User: The target is the bacterial protein E285.

Target sequence: MNGIKALAASLNDLHQQMVLAYTPIVQDIIQSGSQDVQEIEHTLDHLLTCAGHPQGLLLFKSLCRHYYGIDPAAAAQHVHFYREWYEDQESEVRRSG

Starting antibody Fv, numbered sequentially along each chain: VH: EVQLVQSGAEVKKPGESLKISCKGSGYTFDDYPISWVRQMPGKGLEWMGFISLEEDVTNYAPSFQGQVTISADKSISTAYLQWSSLKASDTAMYYCARLVLLDPETRIDSWGQGTLVTVSS VL: DIQMTQSPSSLSASVGDRVTITCRASQSVSSYLAWYQQKPGKAPKLLIYAADNLESGVPSRFSGSGSGTDFTLTISSLQPEDFATYYCQQLRFSPLTFGQGTKVEIK

Here is the predicted structure of the unmutated complex.
């Protein structure tokens, strides 16, 4: 009564559903040692859309770690995008416009 | 400019099949899910489901599960809504709509012009 | 499924009136709430997203507020082009349900 029921319980949340869809994609990139920069950056851009969820953030960090081994400056840029998008929203009040 | 252009109005009989289309232009089609929304005559908006090509996800509202098929063809930037056997109760306006999946600003930001489907009883 | 209930179902108002429409979710949808305007024979148009963000090109007389279960769309000074039906939609949980609509009519 574990992973299968937890997955079923989480399928209603839209952003969590998208995170679950990205799990095998990220795992394949990392496990294969992919150096396909276009694929990696495309995947990071999509993960950023759901990186507000804890599971999405874990995948994002894992792929950034992989990308750091290829292009440290580009990987750092994506970490910067995460901070601008999510941490700025919590700096004081909801960011306007 | 983001545009969603739907196929033309349809007049059908009960029991016939139908596939209507929604072609996206002015953006990277594969990056955004496409939702389908039904509006029965004189009624409100009903979310039917969406397809997301990048995440390989197709999702249906429970009342539409098994009643319609949502699909897409990436090579021509087109999404589809399909019935294997139409009912008179399927008479409605059908919209396709682009979902911007961007936590926390997720929204439908662009709509097709609609496809009127009339199923005579 | 999350039920979205709008109030009122319809209203009559005069040009220049302040109009307030409410939307209540059956459970918390955080700030994942959008408002749409639909005129007869036309597709809906996005007005407000994330509860209180005004979509580009939408007049500033439209504003949104709320979080969790209770949301409000306000038109500060109703104009002739604002006579339409307004829908809320929650975008937190699938299915991404709409409210039943609020028709704003000329008095």
């Amino acid at each position: 009564m574990n992973g299968i029921k937890a997955l079923a319980a989480s399928l209603n949340d839209l952003h969590q559903q998208m995170v679950l869809a990205y799990t095998p994609i990220v795992q394949d990139i990392i496990q294969s040692g992919s150096q396909d920069v276009q694929e990696i950056e495309h995947t990071l851009d999509h993960l950023l859309t759901c990186a507000g969820h804890p599971q999405g953030l874990l995948l994002f960090k894992s792929l950034c770690r992989h990308y750091y081994g290829i292009d440290p400056a580009a990987a750092a840029q994506h970490v910067h995008f995460y901070r601008e998008w999510y941490e700025d929203q919590e700096s004081e009040v909801r960011r306007s416009g | 400019e983001v545009q969603l252009v739907q196929s033309g109005a349809e007049v059908k009989k009960p029991g016939e099949s139908l596939k209507i289309s929604c072609k996206g232009s002015g953006y990277t089609f594969d990056d955004y899910p496409i939702s389908w929304v039904r509006q029965m005559p004189g009624k409100g908006l009903e979310w039917m489901g969406f397809i997301s090509l990048e995440e390989d996800v197709t999702n249906y509202a429970p009342s539409f599960q098994g009643q319609v098929t949502i699909s897409a063809d990436k090579s021509i930037s087109t999404a589809y809504l399909q019935w294997s056997s139409l009912k008179a109760s399927d008479t409605a306006m059908y919209y396709c709509a682009r979902l911007v999946l961007l936590d926390p600003e997720t929204r439908i930001d662009s709509w097709g012009q609609g496809t009127l489907v009339t199923v005579s009883s | 499924d999350i039920q979205m209930t709008q109030s009122p179902s319809s209203l009559s108002a005069s040009v220049g009136d302040r109009v307030t429409i409410t939307c209540r979710a059956s459970q918390s949808v955080s700030s994942y709430l959008a408002w749409y305007q639909q005129k007869p024979g036309k597709a809906p148009k996005l007005l407000i997203y994330a509860a209180d963000n005004l979509e580009s090109g939408v007049p500033s007389r439209f504003s949104g507020s709320g979080s969790g279960t209770d949301f409000t769309l306000t038109i500060s000074s109703l104009q002739p082009e604002d006579f339409a039906t307004y829908y809320c939609q929650q975008l937190r949980f699938s299915p991404l349900t709409f409210g039943q609509g609020t028709k704003v009519e000329i008095k």

Expert: All structures and binding effects here are computed predictions that only experiments could confirm.

User: What does heavy-chain D103N do?

Expert: Predicted binding is greatly reduced, so the starting sequence remains the working design. In CDR-H3, D103 rests against target H15 and hydrogen-bonds through its backbone to target T49 and W85. The variant cannot be placed reliably, so a role for the lost negative charge is only an inference.

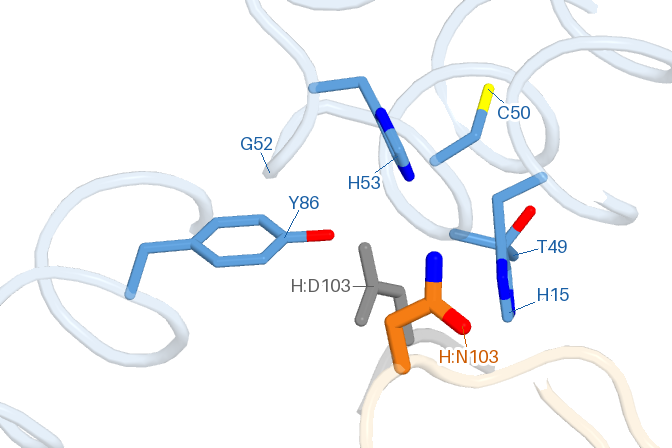
Heavy-chain D103N overlaid on the earlier pose, with the old side chain gray, the new one orange, and target residues including H15, T49 and H53 blue. Throughout, dashed lines are the polar contacts of just the one model drawn; only those that persist from model to model count as bonds in the text.

User: What about heavy-chain L101I?

Expert: Predicted affinity rises, and I101 enters the working design. Leucine at this CDR-H3 position touches target L14 and M18, while isoleucine, equally hydrophobic but branched nearer the backbone, touches only M18. The contacts do not explain the gain.

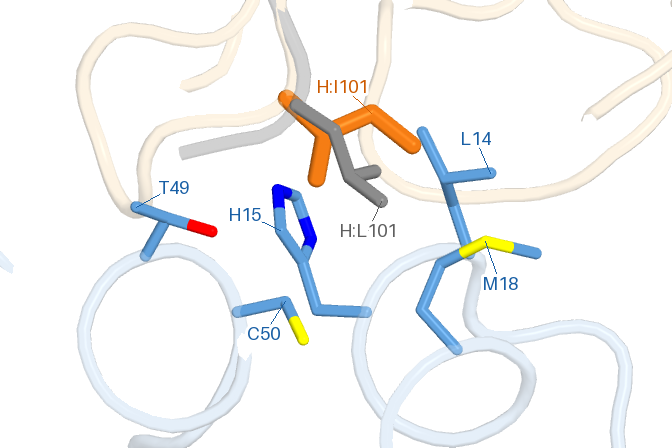
Heavy-chain L101I with target L14, H15 and M18.

User: And heavy-chain F50A?

Expert: Predicted affinity falls sharply. The F50 ring in CDR-H2 lies against target L14 and M18, and no dependable binding arrangement emerges with alanine. A methyl group is probably too small to cover that hydrophobic patch.

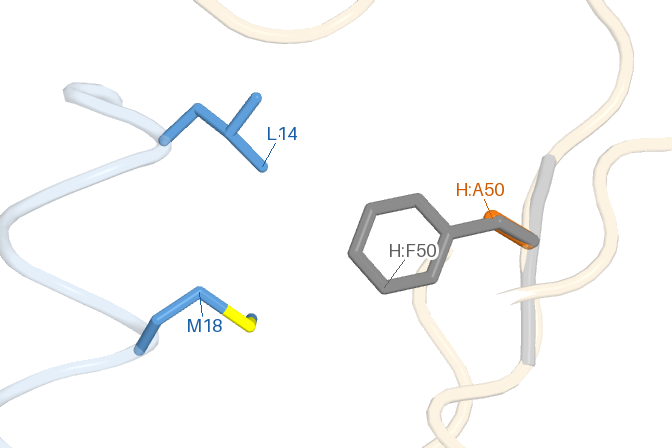
Heavy-chain F50A overlaid on the earlier pose, beside target L14 and M18.

User: How does heavy-chain D103N fare with I101 present?

Expert: Predicted binding is reduced. Asparagine keeps the backbone bond to target T49 but loses aspartate's contact with H15 and its backbone bonds to W85 and Q89. Heavy-chain L102 also leaves target W85, although I101 gains target L14. The two side chains are similar in size, which suggests the charge helps seat this loop.

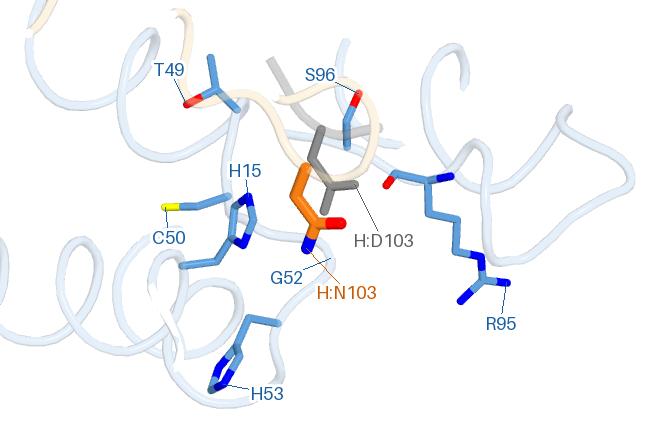
Heavy-chain D103N with target H15, T49, G52 and H53.

User: What happens with light-chain R92H?

Expert: There is a large fall in predicted affinity. R92 in CDR-L3 makes a backbone-to-backbone hydrogen bond with target L14, and the histidine variant has no trustworthy modelled placement. Histidine could in principle make the same bond, so the loss is unexplained.

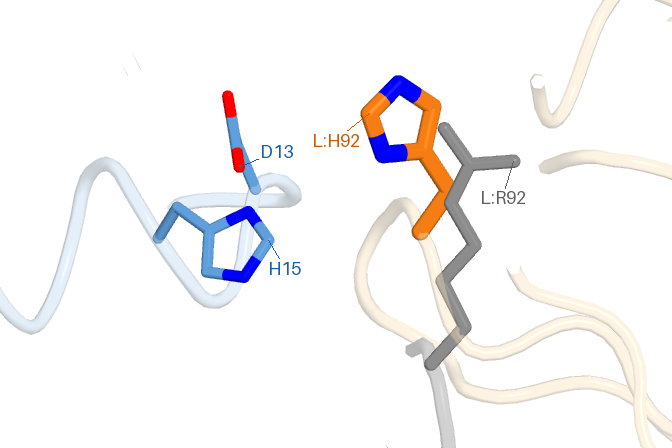
Light-chain R92H with target D13 and H15.

User: What about heavy-chain D103E/light-chain S94T?

Expert: Predicted binding is improved, and both substitutions are carried forward. E103 keeps the negative charge and the contacts with target H15, T49 and W85. It drops the bond to Q89, but its longer side chain reaches target G52 and hydrogen-bonds to that backbone.

In CDR-L3, T94 retains serine's backbone bond to target N12, adds side-chain bonds to the N12 backbone and Q17, and touches L14. Heavy-chain I101 also regains target L14. Either substitution, or both, could account for the gain.

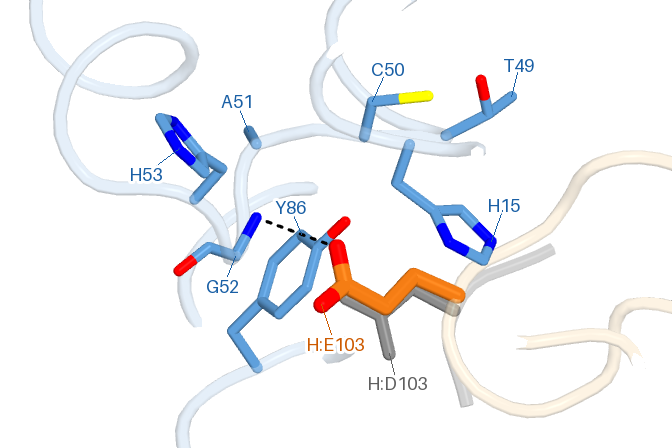
Heavy-chain D103E with target H15, T49, G52 and H53.

User: And heavy-chain F50W/E54L?

Expert: Predicted binding is strongly reduced. In the working design, F50 covers target L14 and M18, while E54, also in CDR-H2, lies against target H42 and H46 and hydrogen-bonds to H42. The variant's modelled complex is too uncertain to read. Extra bulk at 50 or a lost polar group at 54 might contribute, but this pair cannot separate them.

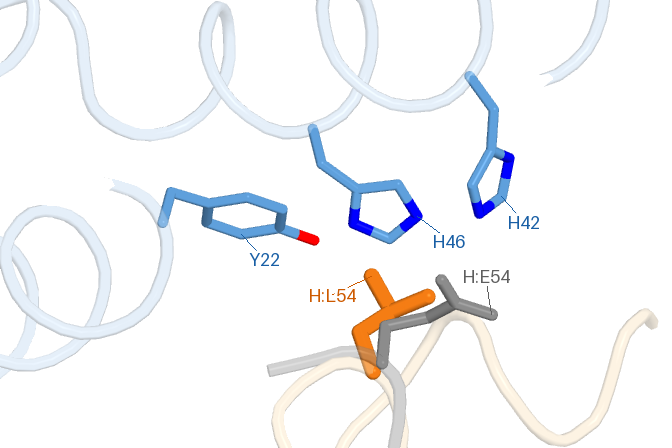
Heavy-chain E54L overlaid on the earlier pose, near target Y22, H42 and H46.

User: What does light-chain F93S do?

Expert: Predicted affinity falls. F93 in CDR-L3 spans target N12 and D13, whereas serine reaches only N12. The broad ring probably covers this target loop better, and a new contact between heavy-chain V57 and target M18 does not compensate.

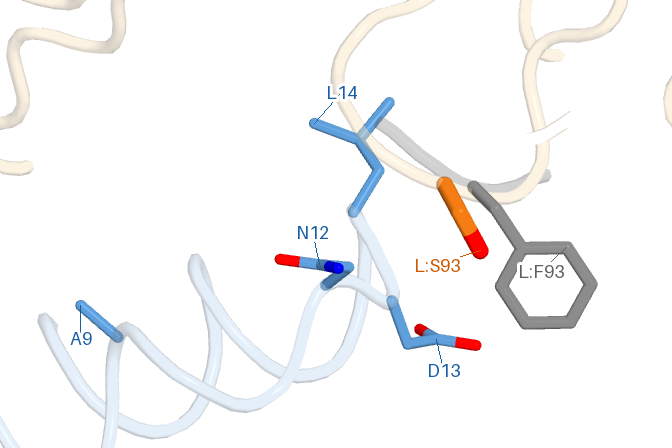
Light-chain F93S with target A9, N12, D13 and L14.

User: How about heavy-chain P104Y?

Expert: This reduces predicted binding. Proline only grazes target W85 and Q89, and tyrosine merely brushes Y86 and E90. Next door, heavy-chain E103 loses its hydrogen bonds to target G52 and W85, although E105 gains one to target Q89. Proline's rigidity may hold CDR-H3 in a shape that suits E103.

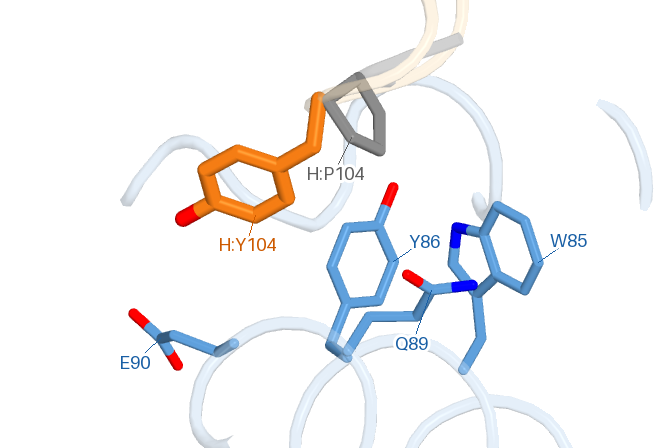
Heavy-chain P104Y with target W85, Y86, Q89 and E90.

User: And light-chain R92E?

Expert: Predicted binding is essentially unchanged, and the working design keeps R92. The backbone bond to target L14 survives, even though glutamate sits near the likewise negative target D13. A positive charge therefore seems unnecessary here, though the histidine result shows that not every side chain is tolerated.

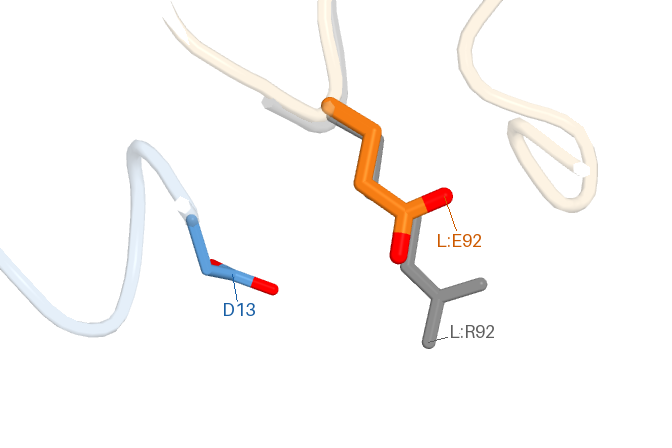
Light-chain R92E with target D13.

User: What happens with heavy-chain E54Y?

Expert: Predicted affinity rises, so Y54 joins the working design. Tyrosine gives up glutamate's hydrogen bond to target H42 but still lies against H42 and H46, adds contacts with Y22 and T43, and hydrogen-bonds to T43. A ring tipped with a hydroxyl plausibly suits this aromatic, partly polar surface.

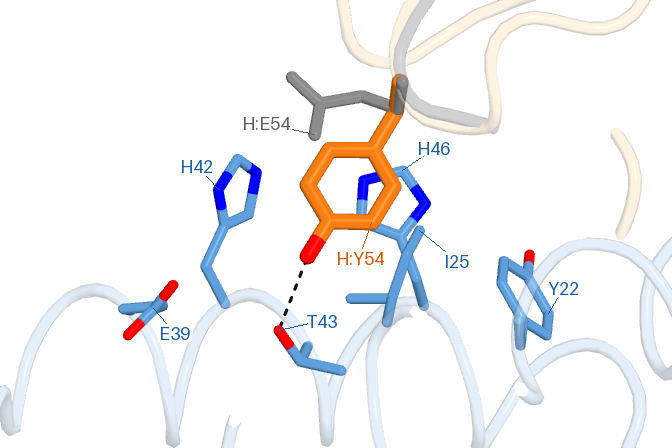
Heavy-chain E54Y with target Y22, H42, T43 and H46.

User: What about heavy-chain L102E?

Expert: Predicted binding is reduced. Both side chains contact target T49 and W85 from CDR-H3, but heavy-chain E105 loses its contact with W85, while the I101 backbone gains a bond to T49. A likely cost is shielding a charge from water against the tryptophan, where leucine sits comfortably.

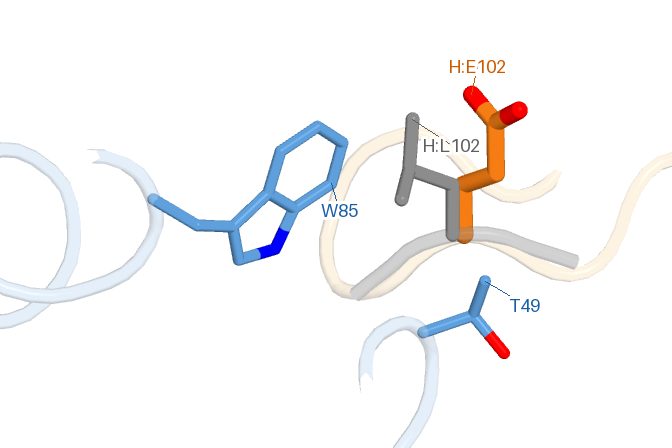
Heavy-chain L102E with target T49 and W85.

User: How does heavy-chain F50W fare alone?

Expert: Predicted affinity falls. Tryptophan still touches target L14 and M18, but heavy-chain I101 and light-chain T94 both lose L14, and T94 loses its side-chain bond to target N12. The larger ring appears to crowd its neighbours. Taken with the alanine result, this suggests phenylalanine is about the size the site accommodates.

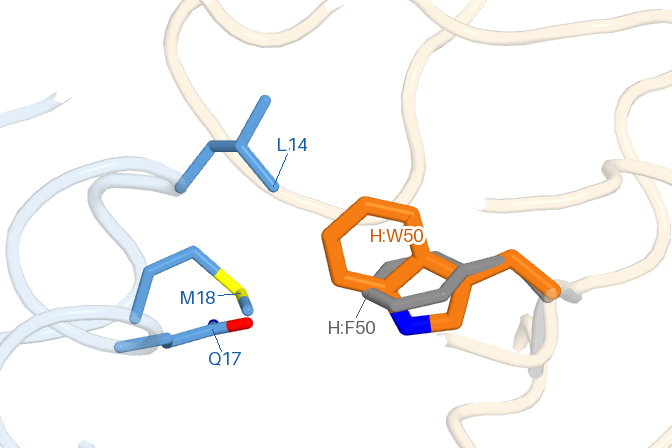
Heavy-chain F50W with target L14, Q17 and M18.

User: And heavy-chain Y54S?

Expert: Predicted affinity falls steeply. Serine retains only target H46, giving up tyrosine's contacts with Y22, H42 and T43, including the hydrogen bond. Light-chain F93 also loses a contact with target A9. A hydroxyl apparently does little here without the ring's reach and surface.

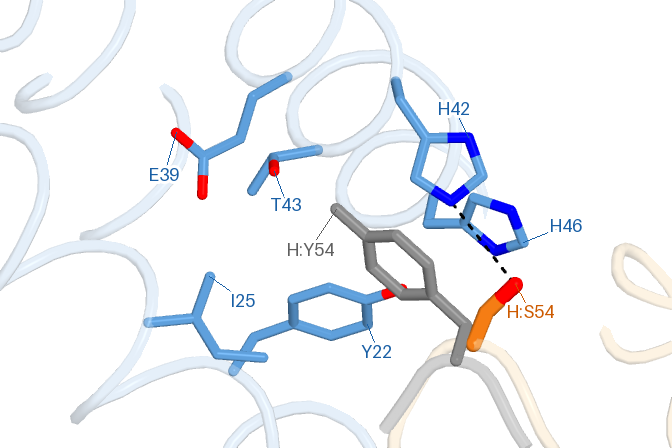
Heavy-chain Y54S with target Y22, H42, T43 and H46.

User: What does heavy-chain E55V do?

Expert: It improves predicted binding, and the working design takes V55. Glutamate at this CDR-H2 position touches target M18, A21 and Y22 and hydrogen-bonds to Y22 and H46. Valine loses those bonds and M18, settling against A21, Y22 and I25. This largely hydrophobic helix face seems to prefer a compact nonpolar group, even at the price of hydrogen bonds.

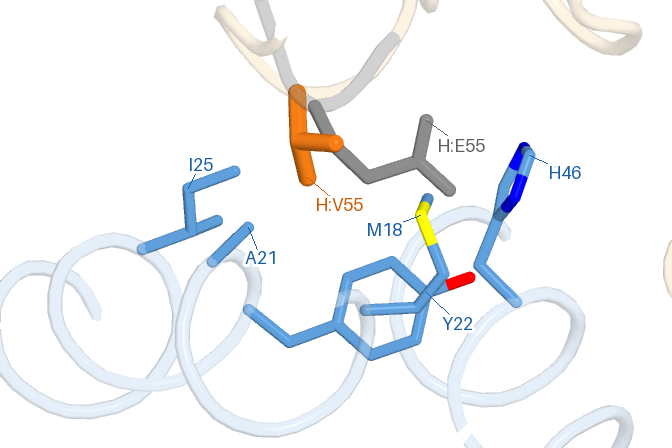
Heavy-chain E55V with target M18, A21, Y22 and I25.

User: How about heavy-chain D31S?

Expert: Predicted binding is reduced. D31 in CDR-H1 sits against target H42 and H46 and hydrogen-bonds to both, while serine hardly reaches either. A carboxylate is probably better able to bridge the two histidines.

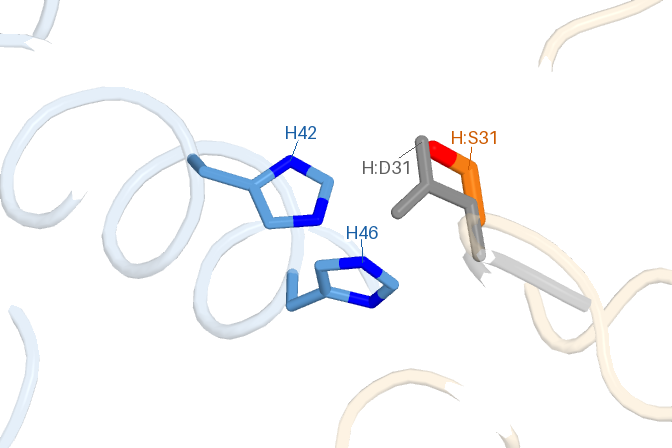
Heavy-chain D31S with target H42 and H46.

User: Which design comes out best overall?

Expert: The one carrying heavy-chain E54Y/E55V/L101I/D103E and light-chain S94T. Its predicted binding is greatly improved over the start, and its interface is modelled with confidence.

Its sequence: VH: EVQLVQSGAEVKKPGESLKISCKGSGYTFDDYPISWVRQMPGKGLEWMGFISLYVDVTNYAPSFQGQVTISADKSISTAYLQWSSLKASDTAMYYCARLVILEPETRIDSWGQGTLVTVSS VL: DIQMTQSPSSLSASVGDRVTITCRASQSVSSYLAWYQQKPGKAPKLLIYAADNLESGVPSRFSGSGSGTDFTLTISSLQPEDFATYYCQQLRFTPLTFGQGTKVEIK

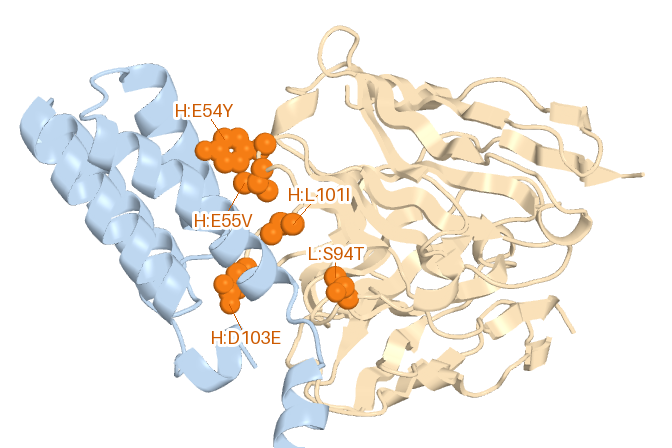
The whole final complex, with the target pale blue, the binder pale orange and the side chains that differ from the start as orange spheres.

User: What does this target want from a binder?

Expert: The predictions favor well-fitted hydrophobic cover for target L14 and M18, from heavy-chain F50 and I101. Around target H42 and H46, they favor a carboxylate at heavy-chain 31 and tyrosine at 54, with valine at 55 against target A21, Y22 and I25.

In CDR-H3, they favor nonpolar L102 against target T49 and W85, an acidic residue at 103 near target H15 and G52, and proline at 104. On the light chain, they favor the F93 ring over target N12 and D13. Light-chain T94 and heavy-chain E103 are supported as a pair.

The changes to avoid, on these predictions, are alanine or tryptophan at heavy-chain 50, serine at 31 or 54, glutamate at 102, asparagine at 103 and tyrosine at 104, along with histidine at light-chain 92 and serine at light-chain 93.